# Designing a minibinder against a bacterial plasmid stabilization system protein

The target is a bacterial plasmid stabilization system protein.

Target sequence: MSQAYHLVWTANALEDLLEIIAYIKEDNPDAAERVYRSIREKAESSSFFPLKGRVVPELEREGITLYREIVAPPWRIIYRIMDERVYVMAIVDSRRNLEDLLLRKLLKK

Starting binder: QFYKLAKLLLSIIKDNAPPEYKEVIEEMLKKVEETESDPEGSEEKLKEFIEEKLEEKGLSYFIKYFNMIVN

A model of the two together, with the target as the first chain:
């Protein structure tokens, strides 16, 4: 069945993903594959139901409502809807205090 | 587990590359599978093959991540 929105991975999100995989494989290569699959499945779900993810709370407090998130624990998948596409913008660890990091990642050019 | 990680990296690239690159990535995946099944297969030679293909096709960006993931 065709997706309503096309999923696009930005360069930053792909870098985040690859760094996560590189880190996890040091402890457990099988876990790295499972983590990739989990992240991919959650990201793909945002293309079917783009409004399912909540607006990123840290950004909403700053008046920024363009970014939403969906979670593949412990990872927060930050995305944005634009022109009938879903752009995965960043993947961050939910256990980190990340407001400044998210502002840097999402607002840098 | 070199072969598993090489296949994982190449699958990630395939999922995210422009359509014109999908065939070369599939070629690399087939080479990984062939080398994995070959009793005389060499991981070092396979790694060199993949790095050369990525560079030839303008995908040099991924060489860093390939090495980070498979090593």
């Amino acid at each position: 069945m065709s997706q309503a929105y096309h999923l696009v991975w930005t360069a930053n999100a792909l870098e985040d993903l690859l760094e996560i995989i590189a880190y996890i494989k040091e402890d457990n290569p099988d876990a790295a594959e499972r983590v990739y699959r989990s992240i991919r499945e959650k990201a793909e779900s945002s293309s079917f139901f783009p409004l399912k993810g909540r607006v990123v709370p840290e950004l909403e407090r700053e008046g920024i409502t363009l970014y939403r998130e969906i979670v593949a624990p412990p990872w927060r998948i930050i995305y944005r809807i634009m022109d009938e596409r879903v752009y995965v913008m960043a993947i961050v660890d939910s256990r980190r205090n990340l407001e400044d990091l998210l502002l840097r990642k999402l607002l840098k050019k | 587990q070199f072969y598993k990680l090489a296949k994982l990296l190449l699958s990630i690239i395939k999922d995210n590359a422009p359509p014109e690159y999908k065939e070369v990535i599939e070629e690399m995946l087939k080479k990984v599978e062939e080398t994995e099944s070959d009793p005389e297969g060499s991981e070092e030679k396979l790694k060199e093959f993949i790095e050369e293909k990525l560079e030839e096709k303008g995908l040099s960006y991924f060489i860093k991540y390939f090495n980070m993931i498979v090593n």

All structures and outcomes described here come from computation, not from experiment.

## 1. I69R

I69R appears detrimental to predicted binding relative to the starting design, our first incumbent. Binder Ile69, in helix 4, rests against target Ile21 and Ala22 and makes a backbone hydrogen bond with target Lys25. The variant cannot be placed reliably, but a charged arginine probably suits this nonpolar patch poorly.

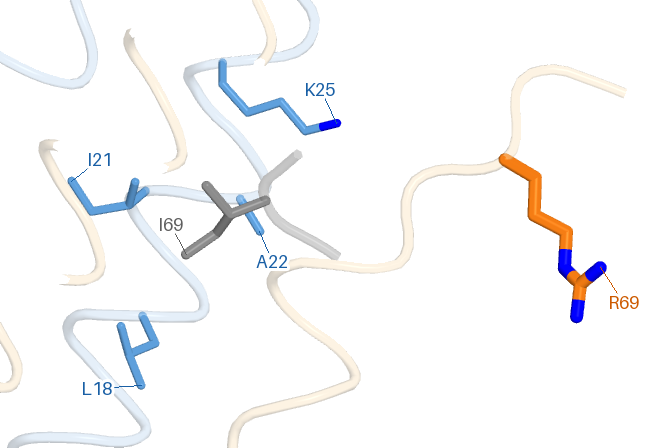
I69R is overlaid on the earlier pose near target Ile21, Ala22 and Lys25, with the old side chain gray, the new one orange and target residues blue. In every panel, a dashed line is a polar contact in that particular model; the text follows the consensus of the predictions, so the two can differ.

## 2. L8Y

The L8Y variant seems, by prediction, to bind less strongly than the incumbent. Binder Leu8, in helix 1, fits against target Ala32, Glu33 and Tyr36. Tyrosine may be too bulky for that space, though there is no dependable model of its contacts. Leucine stays.

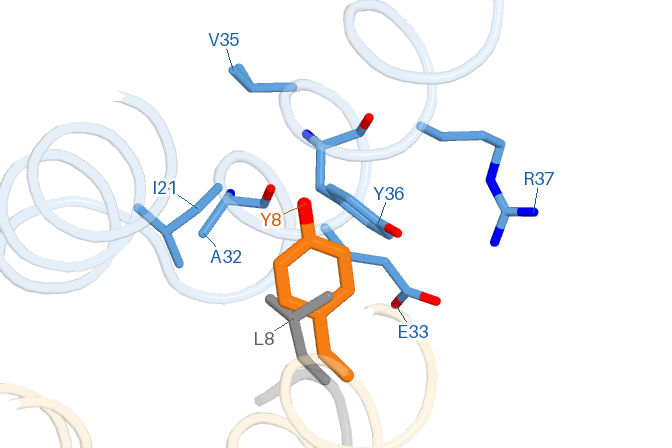
L8Y is overlaid on the earlier pose near target Ala32, Glu33 and Tyr36.

## 3. K4N+L8F+D15Y

With K4N+L8F+D15Y in place, the binder is expected to bind far worse. Binder Lys4 and Asp15 form salt bridges with target Asp30 and Arg40, respectively, and Asp15 also hydrogen-bonds to target Tyr36. This candidate removes both charges and enlarges residue 8. Its pose is uncertain, and any of these changes could contribute.

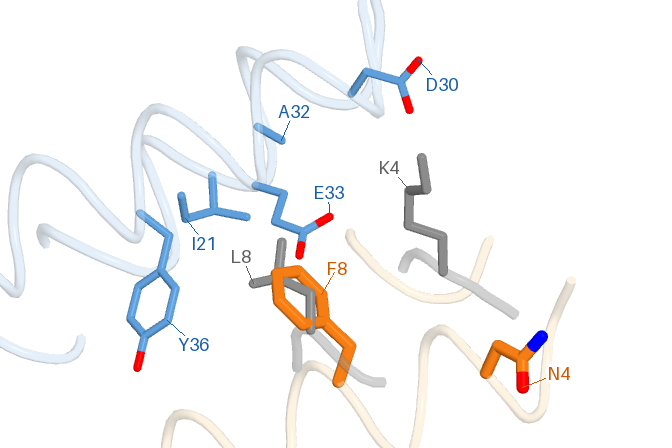
L8F and K4N are shown with target Asp30, Ala32, Glu33 and Tyr36.

## 4. I69E

The binder bearing I69E is predicted to engage the target less tightly than the incumbent does. Glutamate might look like a partner for target Lys25, but no trustworthy pose supports that pairing. Since either charge lowers the ranking, lost nonpolar packing against target Ile21 and Ala22 is a likely cause.

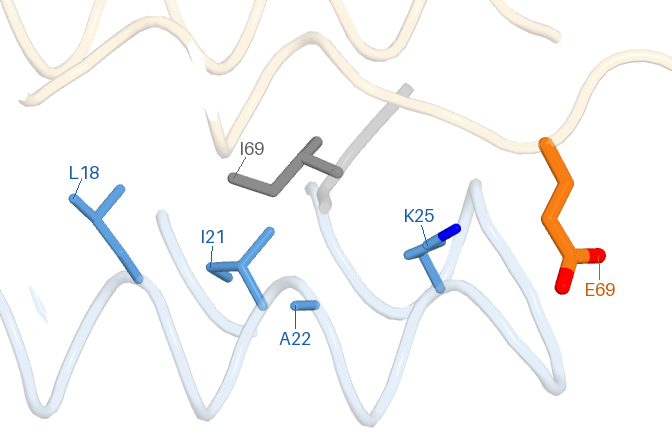
I69E is overlaid on the earlier pose near target Ile21, Ala22 and Lys25.

## 5. K4Y+L8N+F62L

K4Y+L8N+F62L appears highly detrimental to computed binding. The candidate, which has no reliable pose, gives up the charge facing target Asp30 and makes binder position 8 polar. It also shrinks binder Phe62, which lies against target Leu14 and Leu18. The combined result cannot tell us what each substitution does alone.

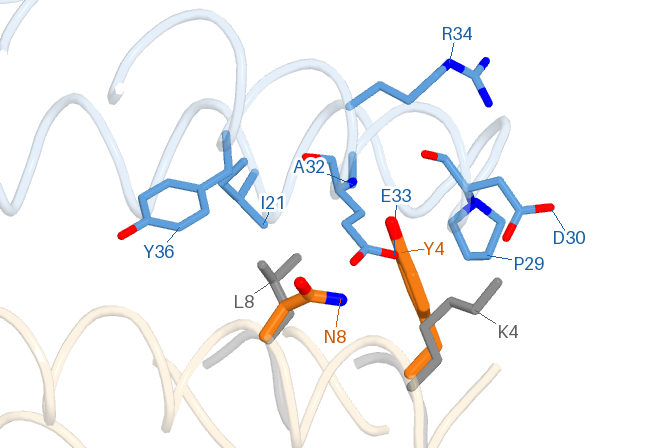
L8N and K4Y are overlaid on the earlier pose near target Asp30, Ala32 and Glu33.

## 6. I12V+I69A+N71G

The calculations suggest that the I12V+I69A+N71G variant binds far less strongly than the incumbent. Binder Ile12 contacts target Leu18 and Tyr36, while binder Asn71 only grazes target Lys25. All three side chains shrink, which may leave the nonpolar surface poorly covered, although the new arrangement is unresolved.

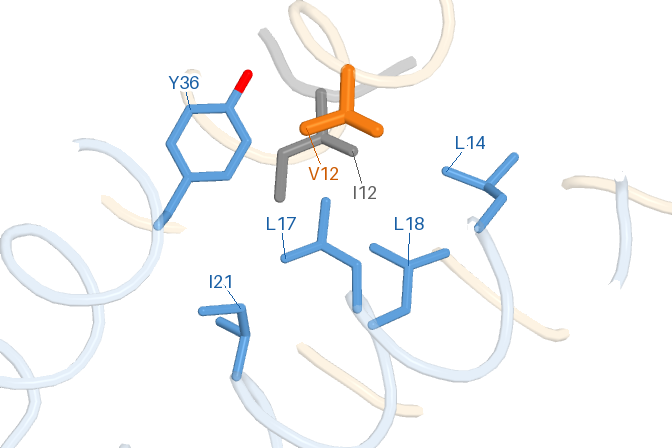
I12V is shown with target Leu18, Ile21 and Tyr36.

## 7. N71W

With N71W in place, the binder is predicted to bind worse. Binder Asn71 sits in the terminal loop, just within reach of target Lys25, and the tryptophan variant cannot be positioned with confidence. So slight a contact does not explain the loss.

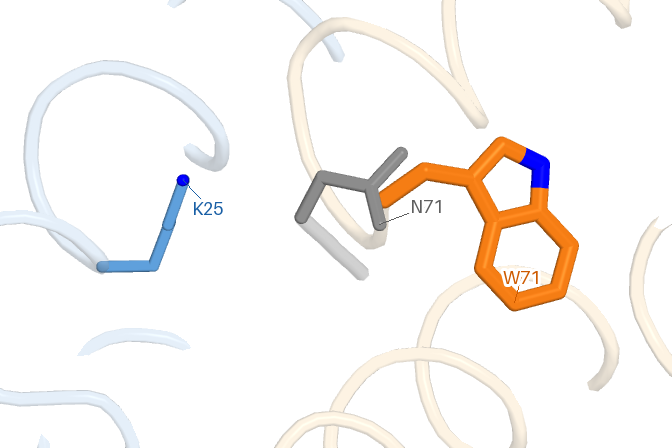
N71W is shown beside target Lys25.

## 8. Y61Q+F62V+Y65M

The binder bearing Y61Q+F62V+Y65M is computed to engage the target far less tightly than the incumbent does. Binder Tyr61 touches and hydrogen-bonds to target Glu15, while binder Phe62 and Tyr65 together cover target Leu14 and Leu18. No credible pose emerges. Removing all three rings may strip too much packing surface from helix 4.

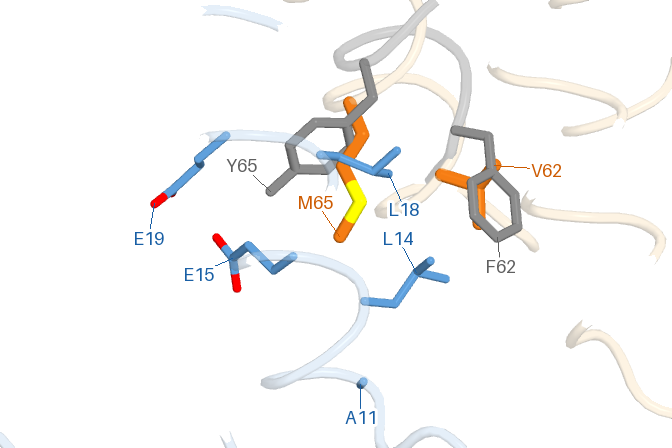
Y65M and F62V are shown with target Leu14, Glu15 and Leu18.

## 9. K4L+L5I+L8R

K4L+L5I+L8R appears very harmful to modelled binding. The binder loses the charge that pairs with target Asp30, reshapes the side chain lying against target Lys25 and Pro29, and puts a charge where its Leu8 meets target Ala32. Any of these could matter, and the variant's contacts remain uncertain.

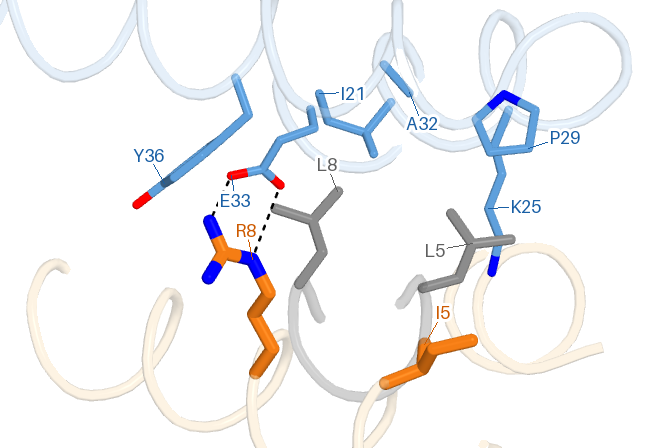
L8R and L5I are shown with target Lys25, Pro29, Ala32 and Glu33.

## 10. I69K

It seems from the prediction that the I69K variant binds less strongly than the incumbent. Like arginine and glutamate, lysine yields no dependable pose. The shared outcome strengthens the inference that target Ile21 and Ala22 favor a nonpolar partner.

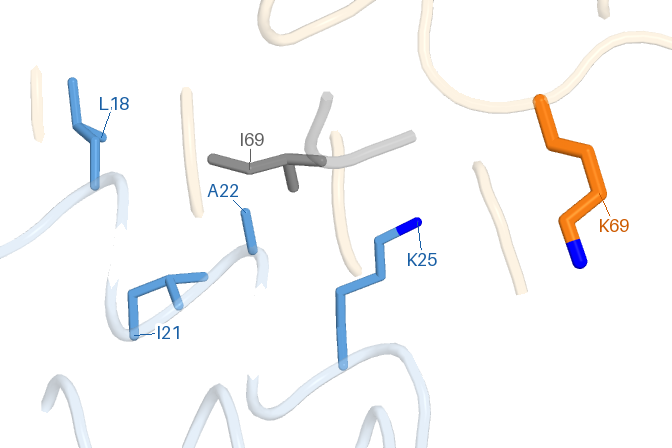
I69K is overlaid on the earlier pose near target Ile21, Ala22 and Lys25.

## 11. S11Y+Y61R+Y65M

With S11Y+Y61R+Y65M in place, weaker binding is expected. Binder Ser11 only brushes target Tyr36, whereas binder Tyr61 and Tyr65 lean on target Glu15 and Leu18, respectively. Arginine could in principle pair with that glutamate, but no reliable model shows this. Lost aromatic packing is one possible explanation.

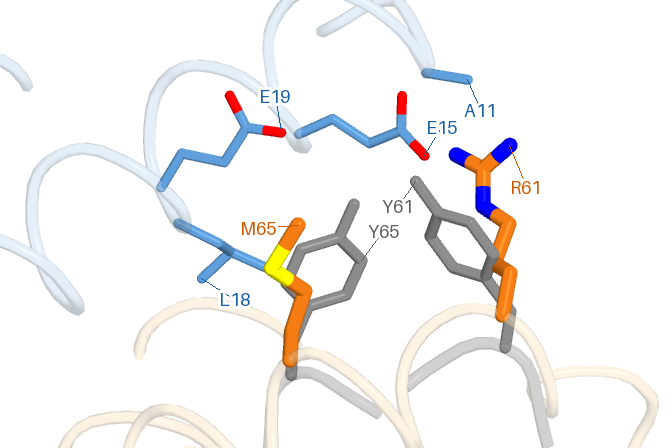
Y65M and Y61R are shown with target Glu15, Leu18 and Glu19.

## 12. K4Q+I12W+Y65L

The binder bearing K4Q+I12W+Y65L is predicted to hold the target far less tightly than the incumbent does. Tryptophan may crowd the site between target Leu18 and Tyr36. However, the pose is uncertain, and the binder also loses the Lys4 charge and the Tyr65 ring, so no single cause is isolated.

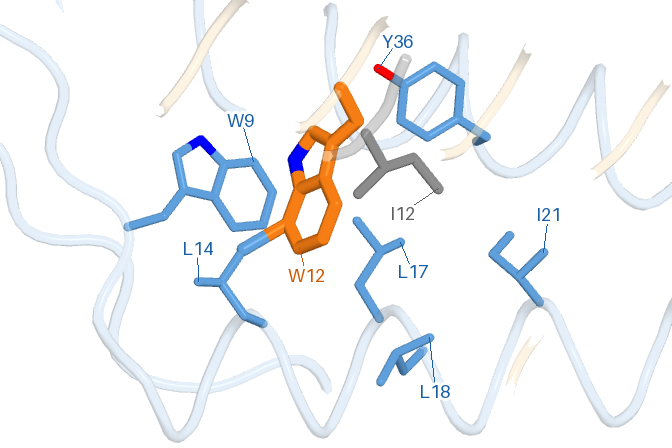
I12W is shown with target Leu14, Leu18 and Tyr36.

## 13. Y65A

Y65A appears unfavorable for predicted binding. Binder Tyr65 rests on target Leu18, and alanine is probably too short to take its place. Although the variant has no convincing pose, this single substitution suggests that the tyrosine side chain contributes in its own right.

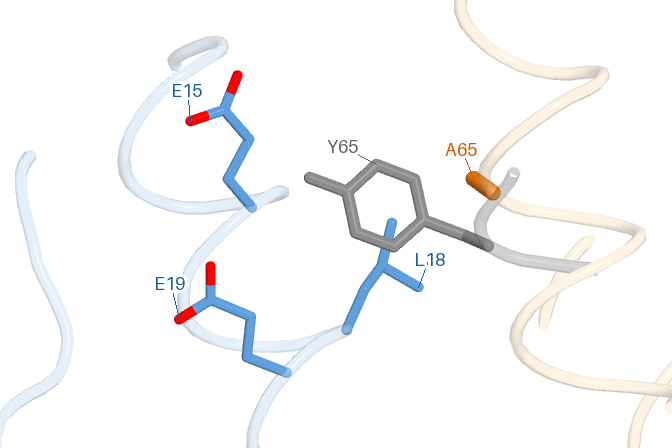
Y65A is shown with target Glu15, Leu18 and Glu19.

## 14. D15S

The D15S variant seems, by computation, to bind less strongly than the incumbent, which is still the starting design. Neutral serine cannot reproduce the salt bridge from binder Asp15 to target Arg40, and it may not reach target Tyr36 for a hydrogen bond. Its own contacts cannot be assigned confidently.

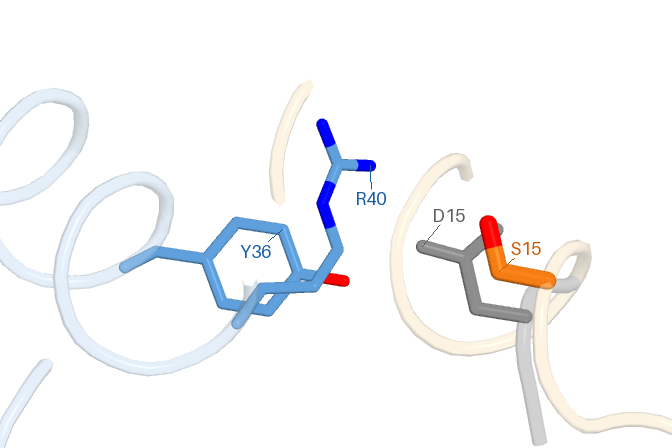
D15S is overlaid on the earlier pose near target Tyr36 and Arg40.

## 15. N16L

With N16L in place, the binder is predicted to bind far better, and this candidate becomes the incumbent. In helix 1, binder Asn16 holds a polar amide against target Trp9 and Leu14. Leucine keeps those contacts and adds packing against target Arg40. A hydrocarbon side chain plausibly suits this patch because it can be buried without giving up hydrogen bonds to water.

Changes elsewhere may also contribute. Binder Leu9 now meets target Leu18, and binder Tyr65 gains hydrogen bonds to target Glu15 and Glu19, while binder Leu8 loses its packing against target Tyr36.

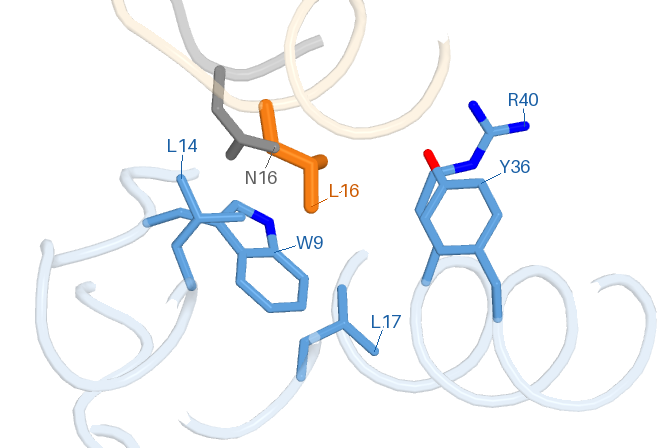
N16L is shown with target Trp9, Leu14 and Arg40.

## 16. L8Y+I12T+Y65V

The binder bearing L8Y+I12T+Y65V is expected to engage the target far less tightly than the new incumbent does. L8Y is already unfavorable alone in the starting design. Threonine brings polarity toward target Leu18 and Tyr36, and valine cannot hydrogen-bond to target Glu15 and Glu19 as binder Tyr65 does. These costs may add up, though no reliable pose confirms it.

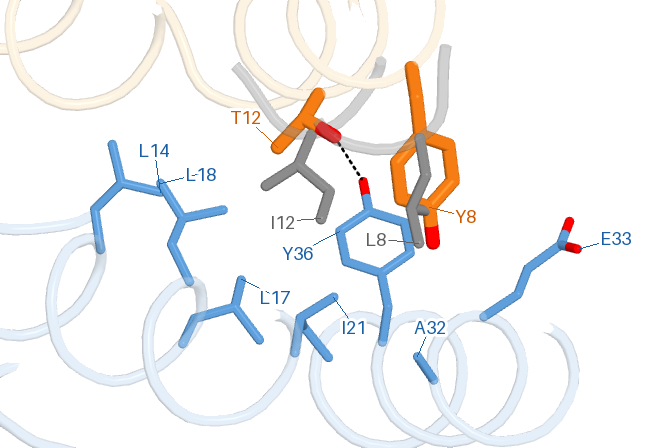
L8Y and I12T are shown with target Leu18, Ala32, Glu33 and Tyr36.

## 17. L16S

L16S appears detrimental to computed binding, so the binder keeps Leu16. Serine still contacts target Trp9 and Leu14 but loses target Arg40. Binder Leu9 also loses its packing against target Leu18, and binder Tyr65 its hydrogen bond to target Glu15. Added contacts from binder Leu8 to target Tyr36 and from binder Ile12 to target Leu17 apparently do not compensate. Both asparagine and serine trail leucine, which points to a nonpolar preference here.

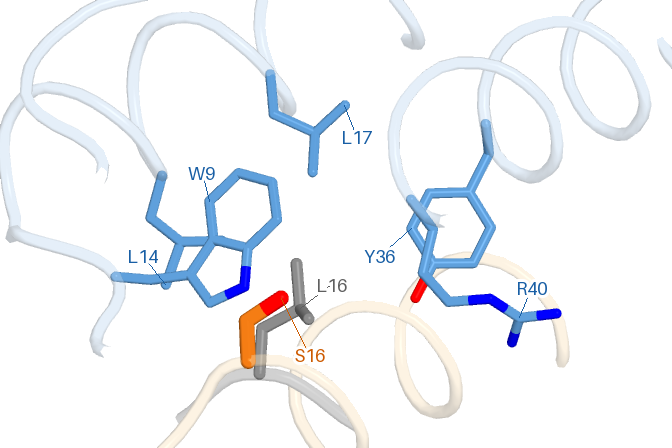
L16S is shown with target Trp9, Leu14 and Arg40.

## 18. F62L

It seems from the modelling that the F62L variant binds more strongly than the incumbent, and the substitution is carried forward with N16L. Binder Phe62 presses against target Leu14 and Leu18, whereas leucine only skims them. The contacts do not explain the gain. Note that F62L is also part of candidate 5, so a poor combination need not condemn each of its members.

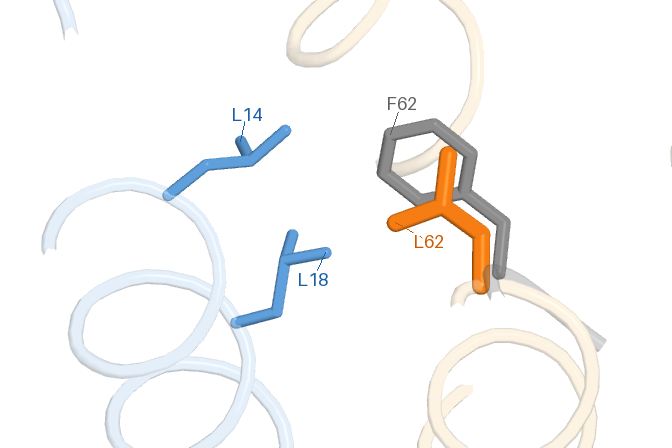
F62L is shown with target Leu14 and Leu18.

## 19. Q1S+L9F+S11Q

With Q1S+L9F+S11Q in place, the binder is predicted to bind better than the incumbent, and all three substitutions are kept. Binder positions 1 and 11 remain in marginal contact with target Pro29 and Tyr36, respectively. Binder Phe9 lies against target Leu18, as the leucine it replaces does.

Elsewhere, binder Ile13 gains packing against target Leu14 and Leu18, while binder Tyr65 loses its hydrogen bond to target Glu19. Fuller coverage of the target leucines may explain the improvement, but no substitution can be credited individually.

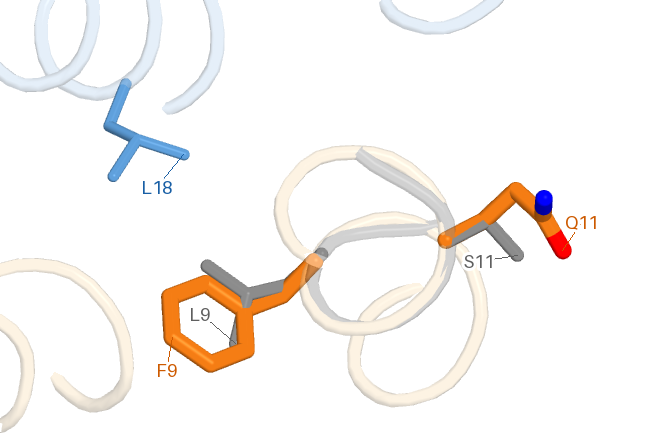
L9F and S11Q are shown with target Leu18.

## What this target wants from a binder

The best design overall carries Q1S+L9F+S11Q+N16L+F62L and ranks far above the start in predicted binding.

Final binder: SFYKLAKLFLQIIKDLAPPEYKEVIEEMLKKVEETESDPEGSEEKLKEFIEEKLEEKGLSYLIKYFNMIVN

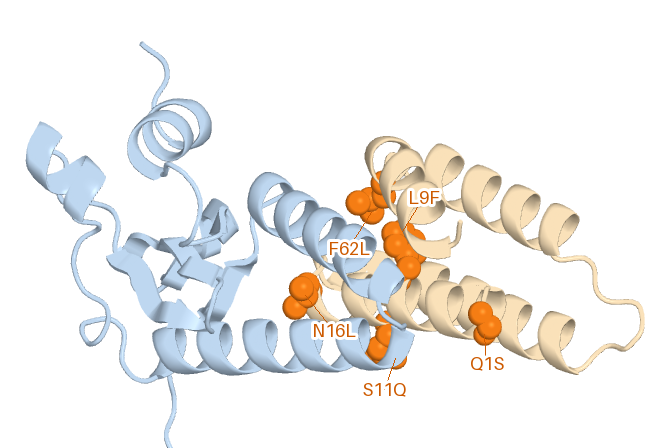
The final complex shows the target in pale blue and the binder in pale orange, with side chains that differ from the start as orange spheres.

The predictions favor nonpolar coverage of target Leu14, Leu18, Ile21 and Ala22. In the confidently modelled final complex, this comes from binder Phe9, Ile12 and Ile13 in helix 1 and Tyr65, Met68 and Ile69 in helix 4. Binder Leu16 extends the packing to target Trp9, Tyr36 and Arg40. Binder Leu5 covers target Lys25 and Pro29, binder Leu8 covers target Ala32 and Glu33, and binder Tyr61 meets target Ala11 and Glu15.

Around this core, the models favor matched polar groups. Binder Asp15 pairs with target Arg40 and Tyr36, and binder Tyr65 hydrogen-bonds to target Glu15. Binder Lys4 pairs with target Asp30, though it is never varied alone. Binder residues 68, 69 and 71 make backbone hydrogen bonds with target Lys25.

On the binder, the predictions argue against a charge at position 69, tyrosine at 8, serine at 15, small polar residues at 16, alanine at 65 and tryptophan at 71. They also prefer leucine to phenylalanine at 62, so a larger side chain with closer contact is not always the favored choice.